# Side-chain changes in a nanobody designed against a Eubacteriales aspartyl protease

A leucine on a strand of the target, an aspartyl protease from Eubacteriales, marks the site: aliphatic and aromatic side chains of the starting nanobody (VHH) gather around it, and several glutamates lie nearby. Every structure and binding outcome described here comes from prediction, not measurement.

Target sequence: MMVNLTFKHGLLYAEVELENNGKKVLISDVIVDTGAAHSIFLADYLNDLEIDIEENEELVVTYGYGGYANSSLRKRIEKISIGNIQLRDFKIDFGEIDPDERINGLLGLDFLKGAKVLIDLDELKIDMK

Starting nanobody: QVQLVETGGGLVQAGGSLRLSCAASGRNFIIEIMAWFRQAPGTEREFVALILLNGTAIYADSVKGRFVISRDNDKNMAYLQMNSLKSEDTAIYYCGAFAVPPGDRKPTLTGDFYWGQGTQVTVSS

The two are predicted to dock like this:
Amino acid sequence: MMVNLTFKHGLLYAEVELENNGKKVLISDVIVDTGAAHSIFLADYLNDLEIDIEENEELVVTYGYGGYANSSLRKRIEKISIGNIQLRDFKIDFGEIDPDERINGLLGLDFLKGAKVLIDLDELKIDMK
Amino acid sequence: QVQLVETGGGLVQAGGSLRLSCAASGRNFIIEIMAWFRQAPGTEREFVALILLNGTAIYADSVKGRFVISRDNDKNMAYLQMNSLKSEDTAIYYCGAFAVPPGDRKPTLTGDFYWGQGTQVTVSS
């Protein structure tokens, strides 16, 4: 089933659902970003998903558009999805996003390639291949 | 190398407050994340709070609304204001810091996580 994207301010947006520990959070204003190697969401969502922070966390610094360095925690979650398109047991980053971007996350190539999506830029839709 | 020194621990009655401080020192490192963990006897070290370089703070559910983490990036200091203390908050509190070398941009940097010696907080009923 095809999933609708929103085009605004020159970018593609989607709603993304994260699930972990029986908790779900629906995240709006997520950029669909084929230029991002890894998916990242605001660190605030760690609490919504009841994800524990441990002393041996995988900690990363990444660089994105605008020249910002992003500090994040890379965590494995049970499910990430956009509509009916989903991946399970998936590593995503929770960290800093430039607050001036007014976005809640980036859905990157790790998801888009892993889920084998087709993006129709004319119809503004995303589907599984 | 980064060294971390905690201060401000002590004995306090339930309902009271304490403020912990953590001073980070070293050369040629940027402290990306500063954090507080705690450990009570017979338990594993438990996350309390962390603060990112930009000031974003994340709290364990057990302390949310009672504890406030902050940092002073110019001084490499982190602070934990602990209010409405409960007997369950009794533990050794450890400051932690994730540090990376300054300079070159890389997609993923492996830094080191440094620990302080800890400071005892005891909450009496």
């Amino acid at each position: 089933m095809m999933v609708n994207l929103t085009f605004k301010h020159g970018l593609l947006y989607a709603e993304v659902e994260l699930e972990n520990n029986g908790k779900k959070v629906l995240i709006s204003d997520v950029i669909v970003d084929t230029g991002a190697a890894h998916s990242i969401f605001l660190a605030d969502y760690l609490n919504d998903l009841e994800i524990d922070i441990e002393e041996n966390e995988e900690l990363v610094v990444t660089y994105g558009y605008g020249g910002y360095a992003n500090s994040s925690l890379r965590k494995r979650i049970e499910k990430i999805s956009i509509g009916n398109i989903q991946l399970r047991d998936f590593k995503i980053d929770f960290g800093e996003i430039d607050p001036d971007e007014r976005i809640n996350g980036l859905l990157g190539l790790d998801f888009l390639k892993g889920a084998k999506v087709l993006i129709d830029l004319d119809e503004l839709k995303i589907d599984m291949k | 190398q980064v060294q971390l020194v905690e201060t401000g621990g002590g004995l306090v009655q339930a309902g009271g407050s304490l403020r912990l401080s953590c001073a980070a020192s070293g050369r040629n490192f940027i402290i990306e994340i500063m954090a507080w963990f705690r450990q009570a006897p017979g338990t594993e070290r438990e996350f309390v709070a962390l603060i990112l370089l930009n000031g974003t703070a994340i709290y364990a559910d057990s302390v949310k609304g009672r504890f406030v983490i902050s940092r002073d990036n110019d001084k490499n200091m982190a602070y934990l204001q602990m209010n409405s203390l409960k007997s369950e908050d009794t533990a050794i509190y450890y400051c932690g810091a994730f540090a990376v070398p300054p300079g070159d941009r890389k997609p993923t940097l492996t830094g080191d996580f440094y620990w302080g010696q800890g400071t005892q907080v005891t909450v009496s009923s």

Numbering is sequential along each chain and follows no antibody scheme. That leucine, target L59, meets binder I33, F98 and F113. The binder's framework covers target I53 to E55, and its CDR2 loop reaches target G95 and E96. Each design is built on and compared with the reference, the best design so far, which is initially the starting nanobody.

## Design 1: Y59R

Binder Y59, in CDR2, only grazes target N47. Changing it to arginine neither helps nor hurts predicted binding, and the reference stays. R59 is just as loosely in touch with N47, which suggests that this side chain contributes little.

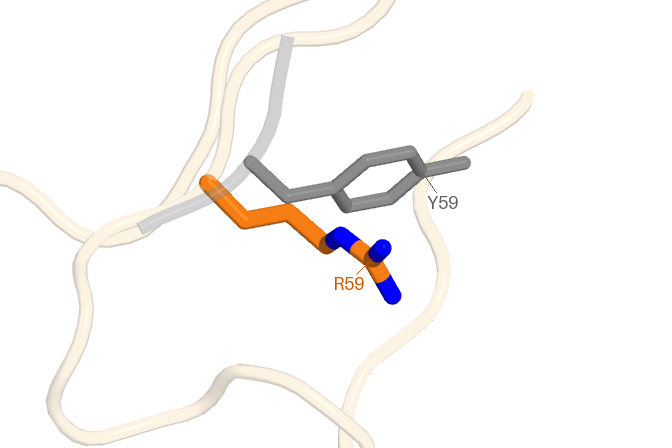
Close-up of Y59R, with the old side chain gray and the new one orange; target residues, blue in close-ups, are too distant to be drawn here. In every panel, a dashed line is a polar contact in that particular model; some don't hold up in repeat predictions, and the text doesn't count them.

## Design 2: I33F, L52D and F98L

Binder I33 (CDR1) and F98 (CDR3) rest on target L59, while binder L52 (CDR2) lies against target G95 and E96. After these changes the modelled interface is plausibly far less stable, and they are dropped.

No reliable pose emerges. An aspartate beside target E96 may be repelled, and redistributing bulk around L59 may spoil the fit, but the effects cannot be separated.

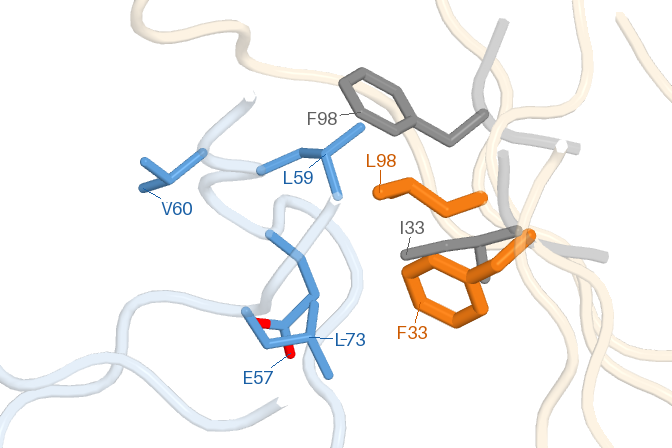
I33F and F98L with target E57, L59, V60 and L73.

## Design 3: I58Y

Binder I58, in CDR2, lightly touches target A43, D44 and N47, all helical residues. The predicted outcome for tyrosine here is a large loss against the reference, so I58 stays.

The binder can no longer be placed with confidence, leaving no contacts to explain the loss. One possibility is that the ring lacks room beside the helix.

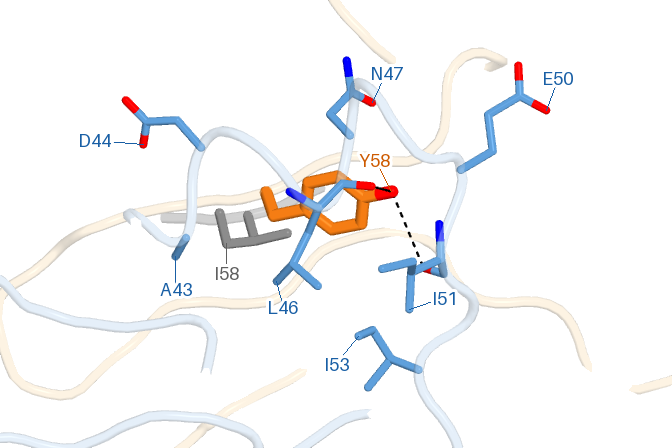
I58Y with target A43, D44, L46, N47, E50, I51 and I53.

## Design 4: I33G, L50I and L52R

Binder I33 contacts target L59; in CDR2, L50 contacts target I53, and L52 target G95 and E96. Together the changes hurt predicted binding severely, and none is kept.

Again the pose is uncertain. Glycine removes a hydrophobic side chain, isoleucine moves a branch toward the backbone, and arginine brings charge to a nonpolar position. Any of these could be responsible, and whatever attraction R52 has for target E96 appears insufficient to compensate.

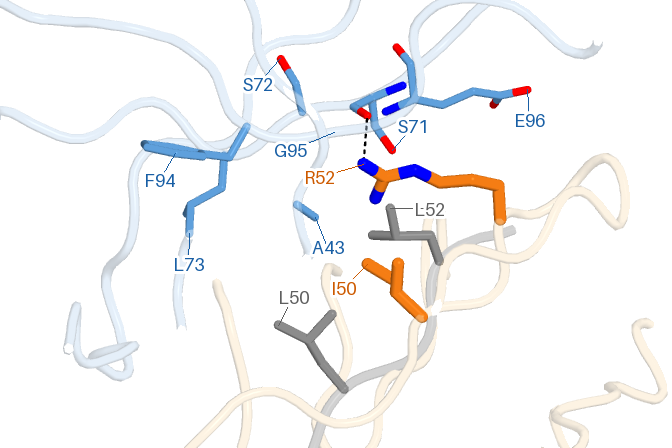
L52R and L50I with target A43, S71, S72, L73, F94, G95 and E96.

## Design 5: P107T

Binder P107, in CDR3, makes marginal contact with target V61 and T62. With threonine in its place, the modelled interface is plausibly far more stable, and this design becomes the reference.

T107 lies against target Y63, and their backbones share a hydrogen bond. Proline has no amide hydrogen and restricts the chain, so replacing it probably lets CDR3 pair with the target strand. Elsewhere, binder I33 gains target S71 and binder T56 gains target A43 and D44, while binder T108 leaves target V60.

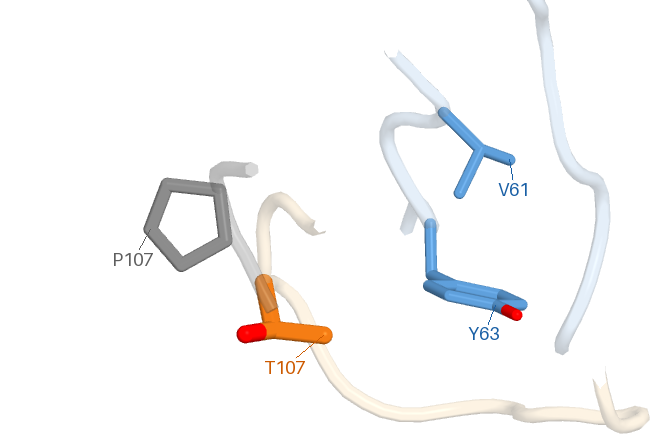
P107T with target V61 and Y63.

## Design 6: V100M

Binder V100, in CDR3, sits against target V61. Compared with the reference, methionine gives a large loss in computed binding and is not retained.

M100 only brushes target L59, V61 and Y63. Binder F98 loses target V60, and binder I33 moves from target S71 to L59 and L73. A compact, branched side chain seems to fit this spot better than a long, flexible one.

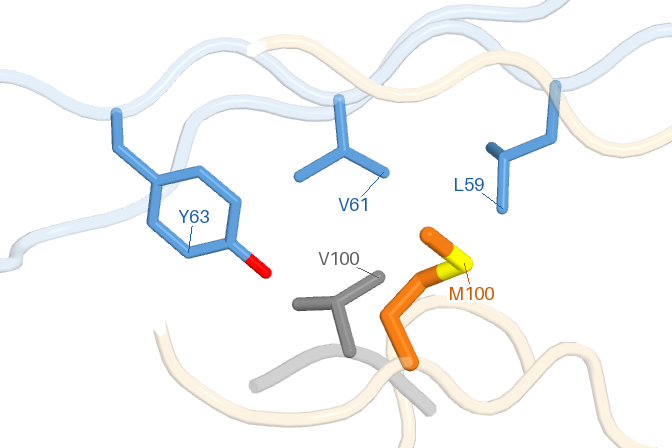
V100M with target L59, V61 and Y63.

## Design 7: L53R, T56S and F98L

In CDR2, binder L53 skims target E96, and T56 rests on target A43 and D44; binder F98 spans target L59, V60 and V61. The combination sharply hurts predicted binding, and the reference stands.

R53 makes a backbone hydrogen bond to E96, but S56 scarcely reaches the helix and L98 keeps only L59. Binder T107 also loses its packing against target Y63, and binder T108 its hydrogen bond to target T62. The smaller side chains at 56 and 98 are plausible causes, though neither is tested alone.

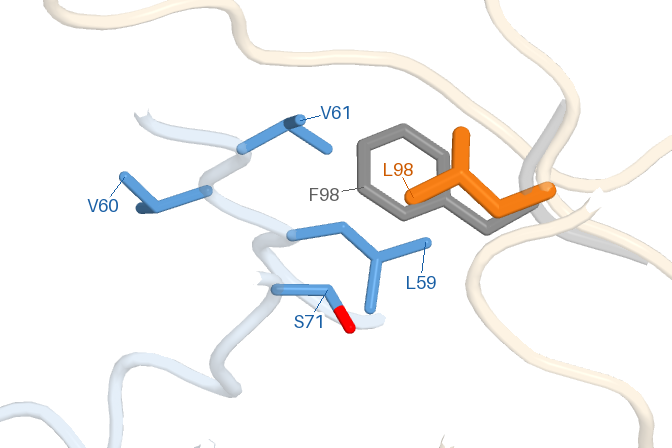
F98L with target L59, V60, V61 and S71.

## Design 8: E32P, L52P and T108S

Binder E32, in CDR1, touches target V61 and S71, hydrogen-bonds to S71 and sits near the like-charged E96. Binder L52 meets target G95 and E96, and T108 in CDR3 hydrogen-bonds to target T62. The resulting interface is predicted to be far less stable, and the changes are discarded.

S108 preserves its hydrogen bond, but P32 retains only V61, and P52 is left with a faint touch on S71. Binder L50 and T56 lose packing too. The prolines may distort their loops, although the design does not isolate them.

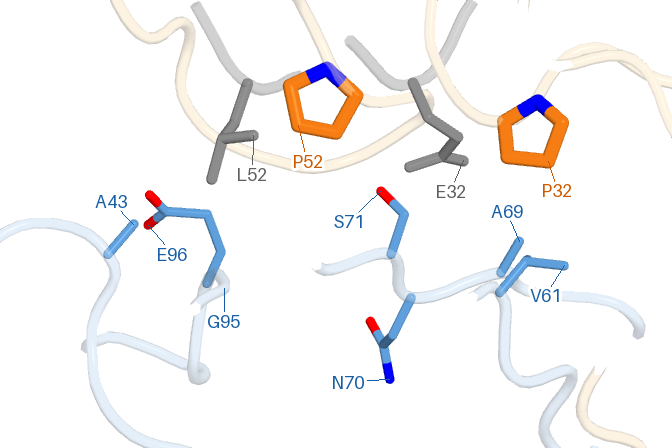
E32P and L52P with target A43, V61, A69, N70, S71, G95 and E96.

## Design 9: E32L

This change replaces binder E32, which contacts target V61 and S71 close to the acidic E96. The predicted outcome is a wash, and the reference keeps glutamate.

L32 still touches V61 and S71, while binder R45 loses its packing against target E55. Relief from charge repulsion may roughly offset the lost hydrogen bond to S71.

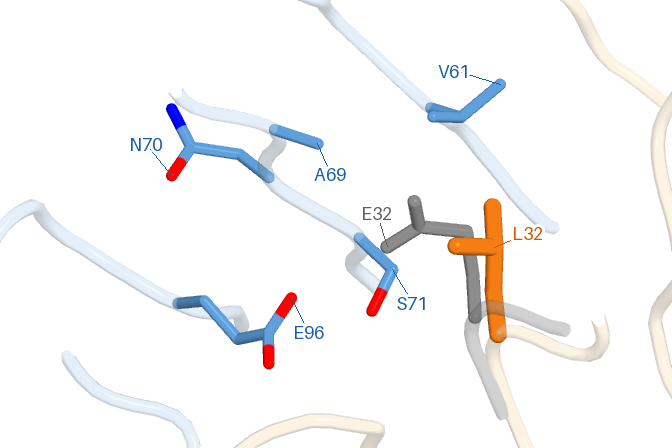
E32L with target V61, A69, N70, S71 and E96.

## Design 10: E32L, F98R and R105G

Binder E32 contacts target V61 and S71, F98 covers target L59 to V61, and R105 in CDR3 grazes target Y63 and G64. These changes hurt computed binding and are not carried forward.

The pose shifts, with new backbone pairing between binder T107 and target V61 and between binder L109 and target L59. L32 keeps its packing, G105 just reaches Y63, and R98 touches L59 and hydrogen-bonds to the backbone of target E57. Binder R45 loses its salt bridge to target E55. Since E32L alone is neutral, the lost ring at 98 or the added flexibility at 105 is the likelier cause.

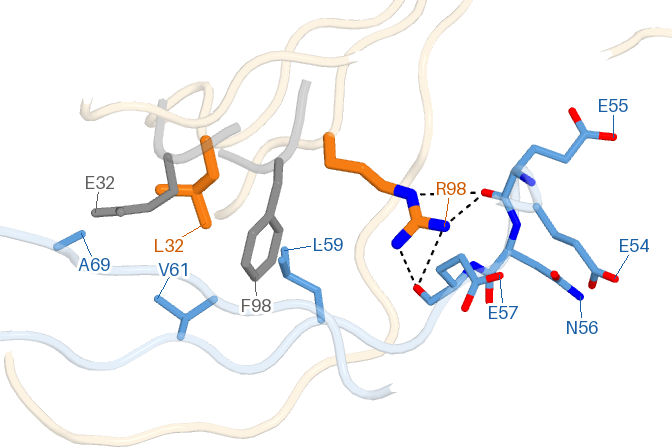
E32L and F98R with target E54, E55, N56, E57, L59, V61 and A69.

## Design 11: A57S

Binder A57, in CDR2, hydrogen-bonds through its backbone to target N47. With serine, the modelled interface is plausibly as stable as before, and alanine stays. S57 makes the same bond, so the added hydroxyl appears to offer nothing further.

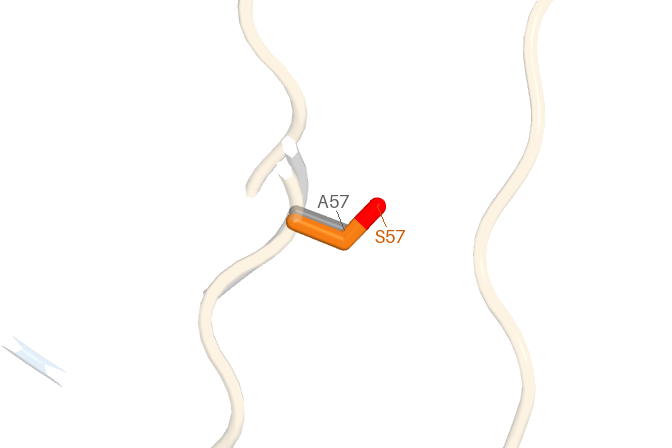
A57S, with no target residue near enough to be drawn.

## Design 12: L52F

Binder L52 lies against target G95 and E96. The predicted outcome for phenylalanine is a gain, and this design becomes the reference.

F52 keeps those partners and also reaches target A43, S71 and L73. The ring probably fills space between helix and strands that leucine leaves open. This seems to outweigh the loss of binder T56's contacts with target A43 and D44 and of binder A57's bond to target N47.

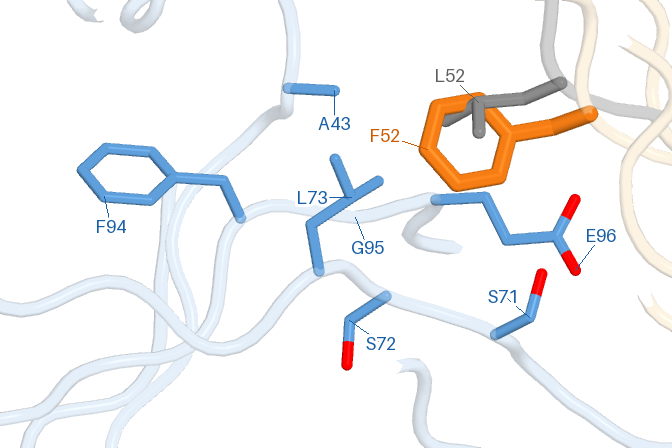
L52F with target A43, S71, S72, L73, F94, G95 and E96.

## Design 13: K106D, L109F and G111A

In CDR3, binder K106 leans on target Y65. L109 contacts target V61 and Y63 and pairs with the backbone of V61, while G111 pairs with that of target L59. The changes hurt predicted binding, and the reference is retained.

Both backbone bonds disappear. F109 touches V61, A111 touches L59, and D106 only skims V61 and Y63. Weaker strand pairing is a likely explanation, perhaps because the ring at 109 is too bulky, but no change is isolated.

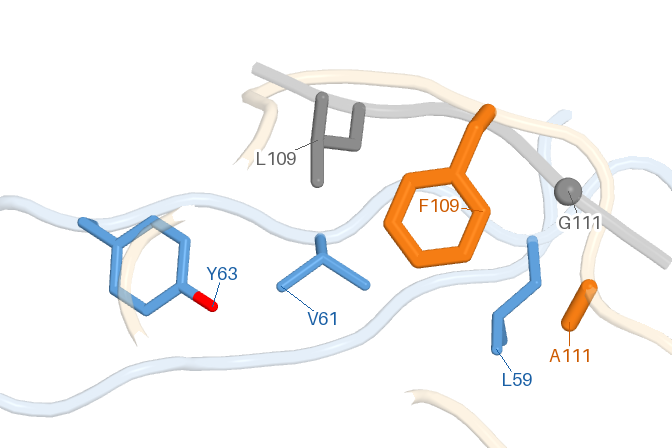
L109F and G111A with target L59, V61 and Y63.

## Design 14: E32L, K106D and T110N

Binder E32 meets target V61 and S71, K106 meets target Y65, and T110 in CDR3 lightly touches target E58 to V60. The interface after these changes is expected to be about as stable as before, so they are not adopted.

L32 adds target A69, D106 pairs with the backbone of target Y63, and N110 hydrogen-bonds to E58. Binder T56 and A57 regain the helix. However, binder F52 loses target S71 and L73, and binder L50 loses L73, which may cancel the gains.

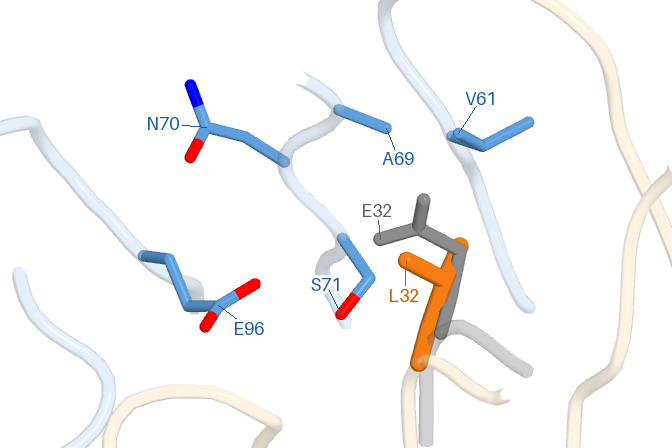
E32L with target V61, A69, N70, S71 and E96.

## Design 15: E32L, K106D and G111A

Binder E32 contacts target V61 and S71 near E96, K106 contacts target Y65, and G111 pairs with the backbone of target L59. Against the reference, the predicted outcome is a gain, and the changes are kept.

The pose shifts. L32 holds V61 and S71, while D106 lies against target T62 and hydrogen-bonds to the backbone of Y63. A111 rests on L59 and now pairs with target E57, although binder R45 loses its salt bridge to target E55. CDR3 appears to settle into a different register along the strand. Comparison with designs 13 and 14 suggests that alanine at 111 helps in some combinations only, so the gain belongs to the set.

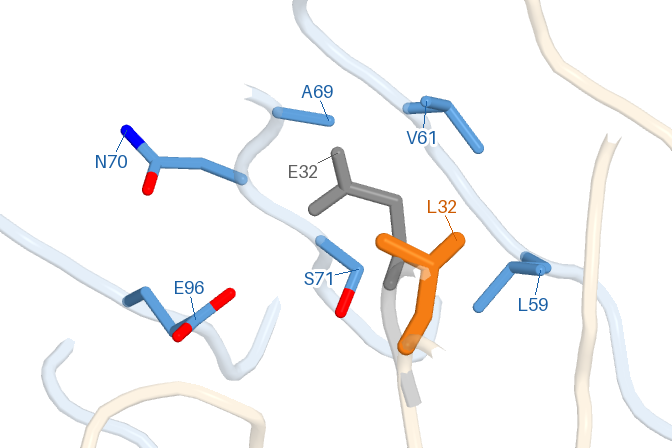
E32L with target L59, V61, A69, N70, S71 and E96.

## The resulting nanobody

Design 15 is the best overall and carries E32L, L52F, K106D, P107T and G111A. Its predicted binding is far better than that of the starting nanobody, and its interface is modelled with confidence.

Final sequence: QVQLVETGGGLVQAGGSLRLSCAASGRNFIILIMAWFRQAPGTEREFVALIFLNGTAIYADSVKGRFVISRDNDKNMAYLQMNSLKSEDTAIYYCGAFAVPPGDRDTTLTADFYWGQGTQVTVSS

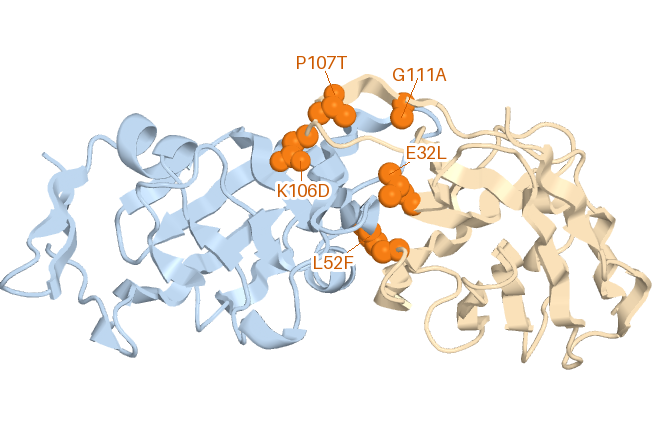
The whole final complex, with the target pale blue, the binder pale orange and the side chains that differ from the start as orange spheres.

## What this target wants from a binder

The predictions favor a CDR3 that runs along the target from E55 to Y63. Binder T107, L109, A111 and F113 pair backbone to backbone with target V61, L59, E57 and E55, respectively, and threonine in place of proline at 107 gives the largest single gain. Around target L59 and V61, the favored side chains are nonpolar: a compact valine at binder position 100 and, on evidence from combined changes only, phenylalanine at 98 and leucine at 109.

In CDR2, the predictions favor an aromatic ring at 52, between target A43, L73 and E96, and isoleucine over tyrosine at 58, beside the helix. Binder framework residues F37, R45, F47 and W115 cover target I53 to E55 but remain untested. Binder positions 32, 57 and 59 tolerate leucine, serine and arginine, respectively.

The clearest things to avoid are tyrosine at 58, methionine at 100 and proline at 107. Charge or proline at 52, and replacement of I33 or F98, occur only in combinations predicted to bind worse. Although the site is acidic, no design that adds an arginine improves predicted binding, which appears to depend more on close nonpolar fit and backbone pairing.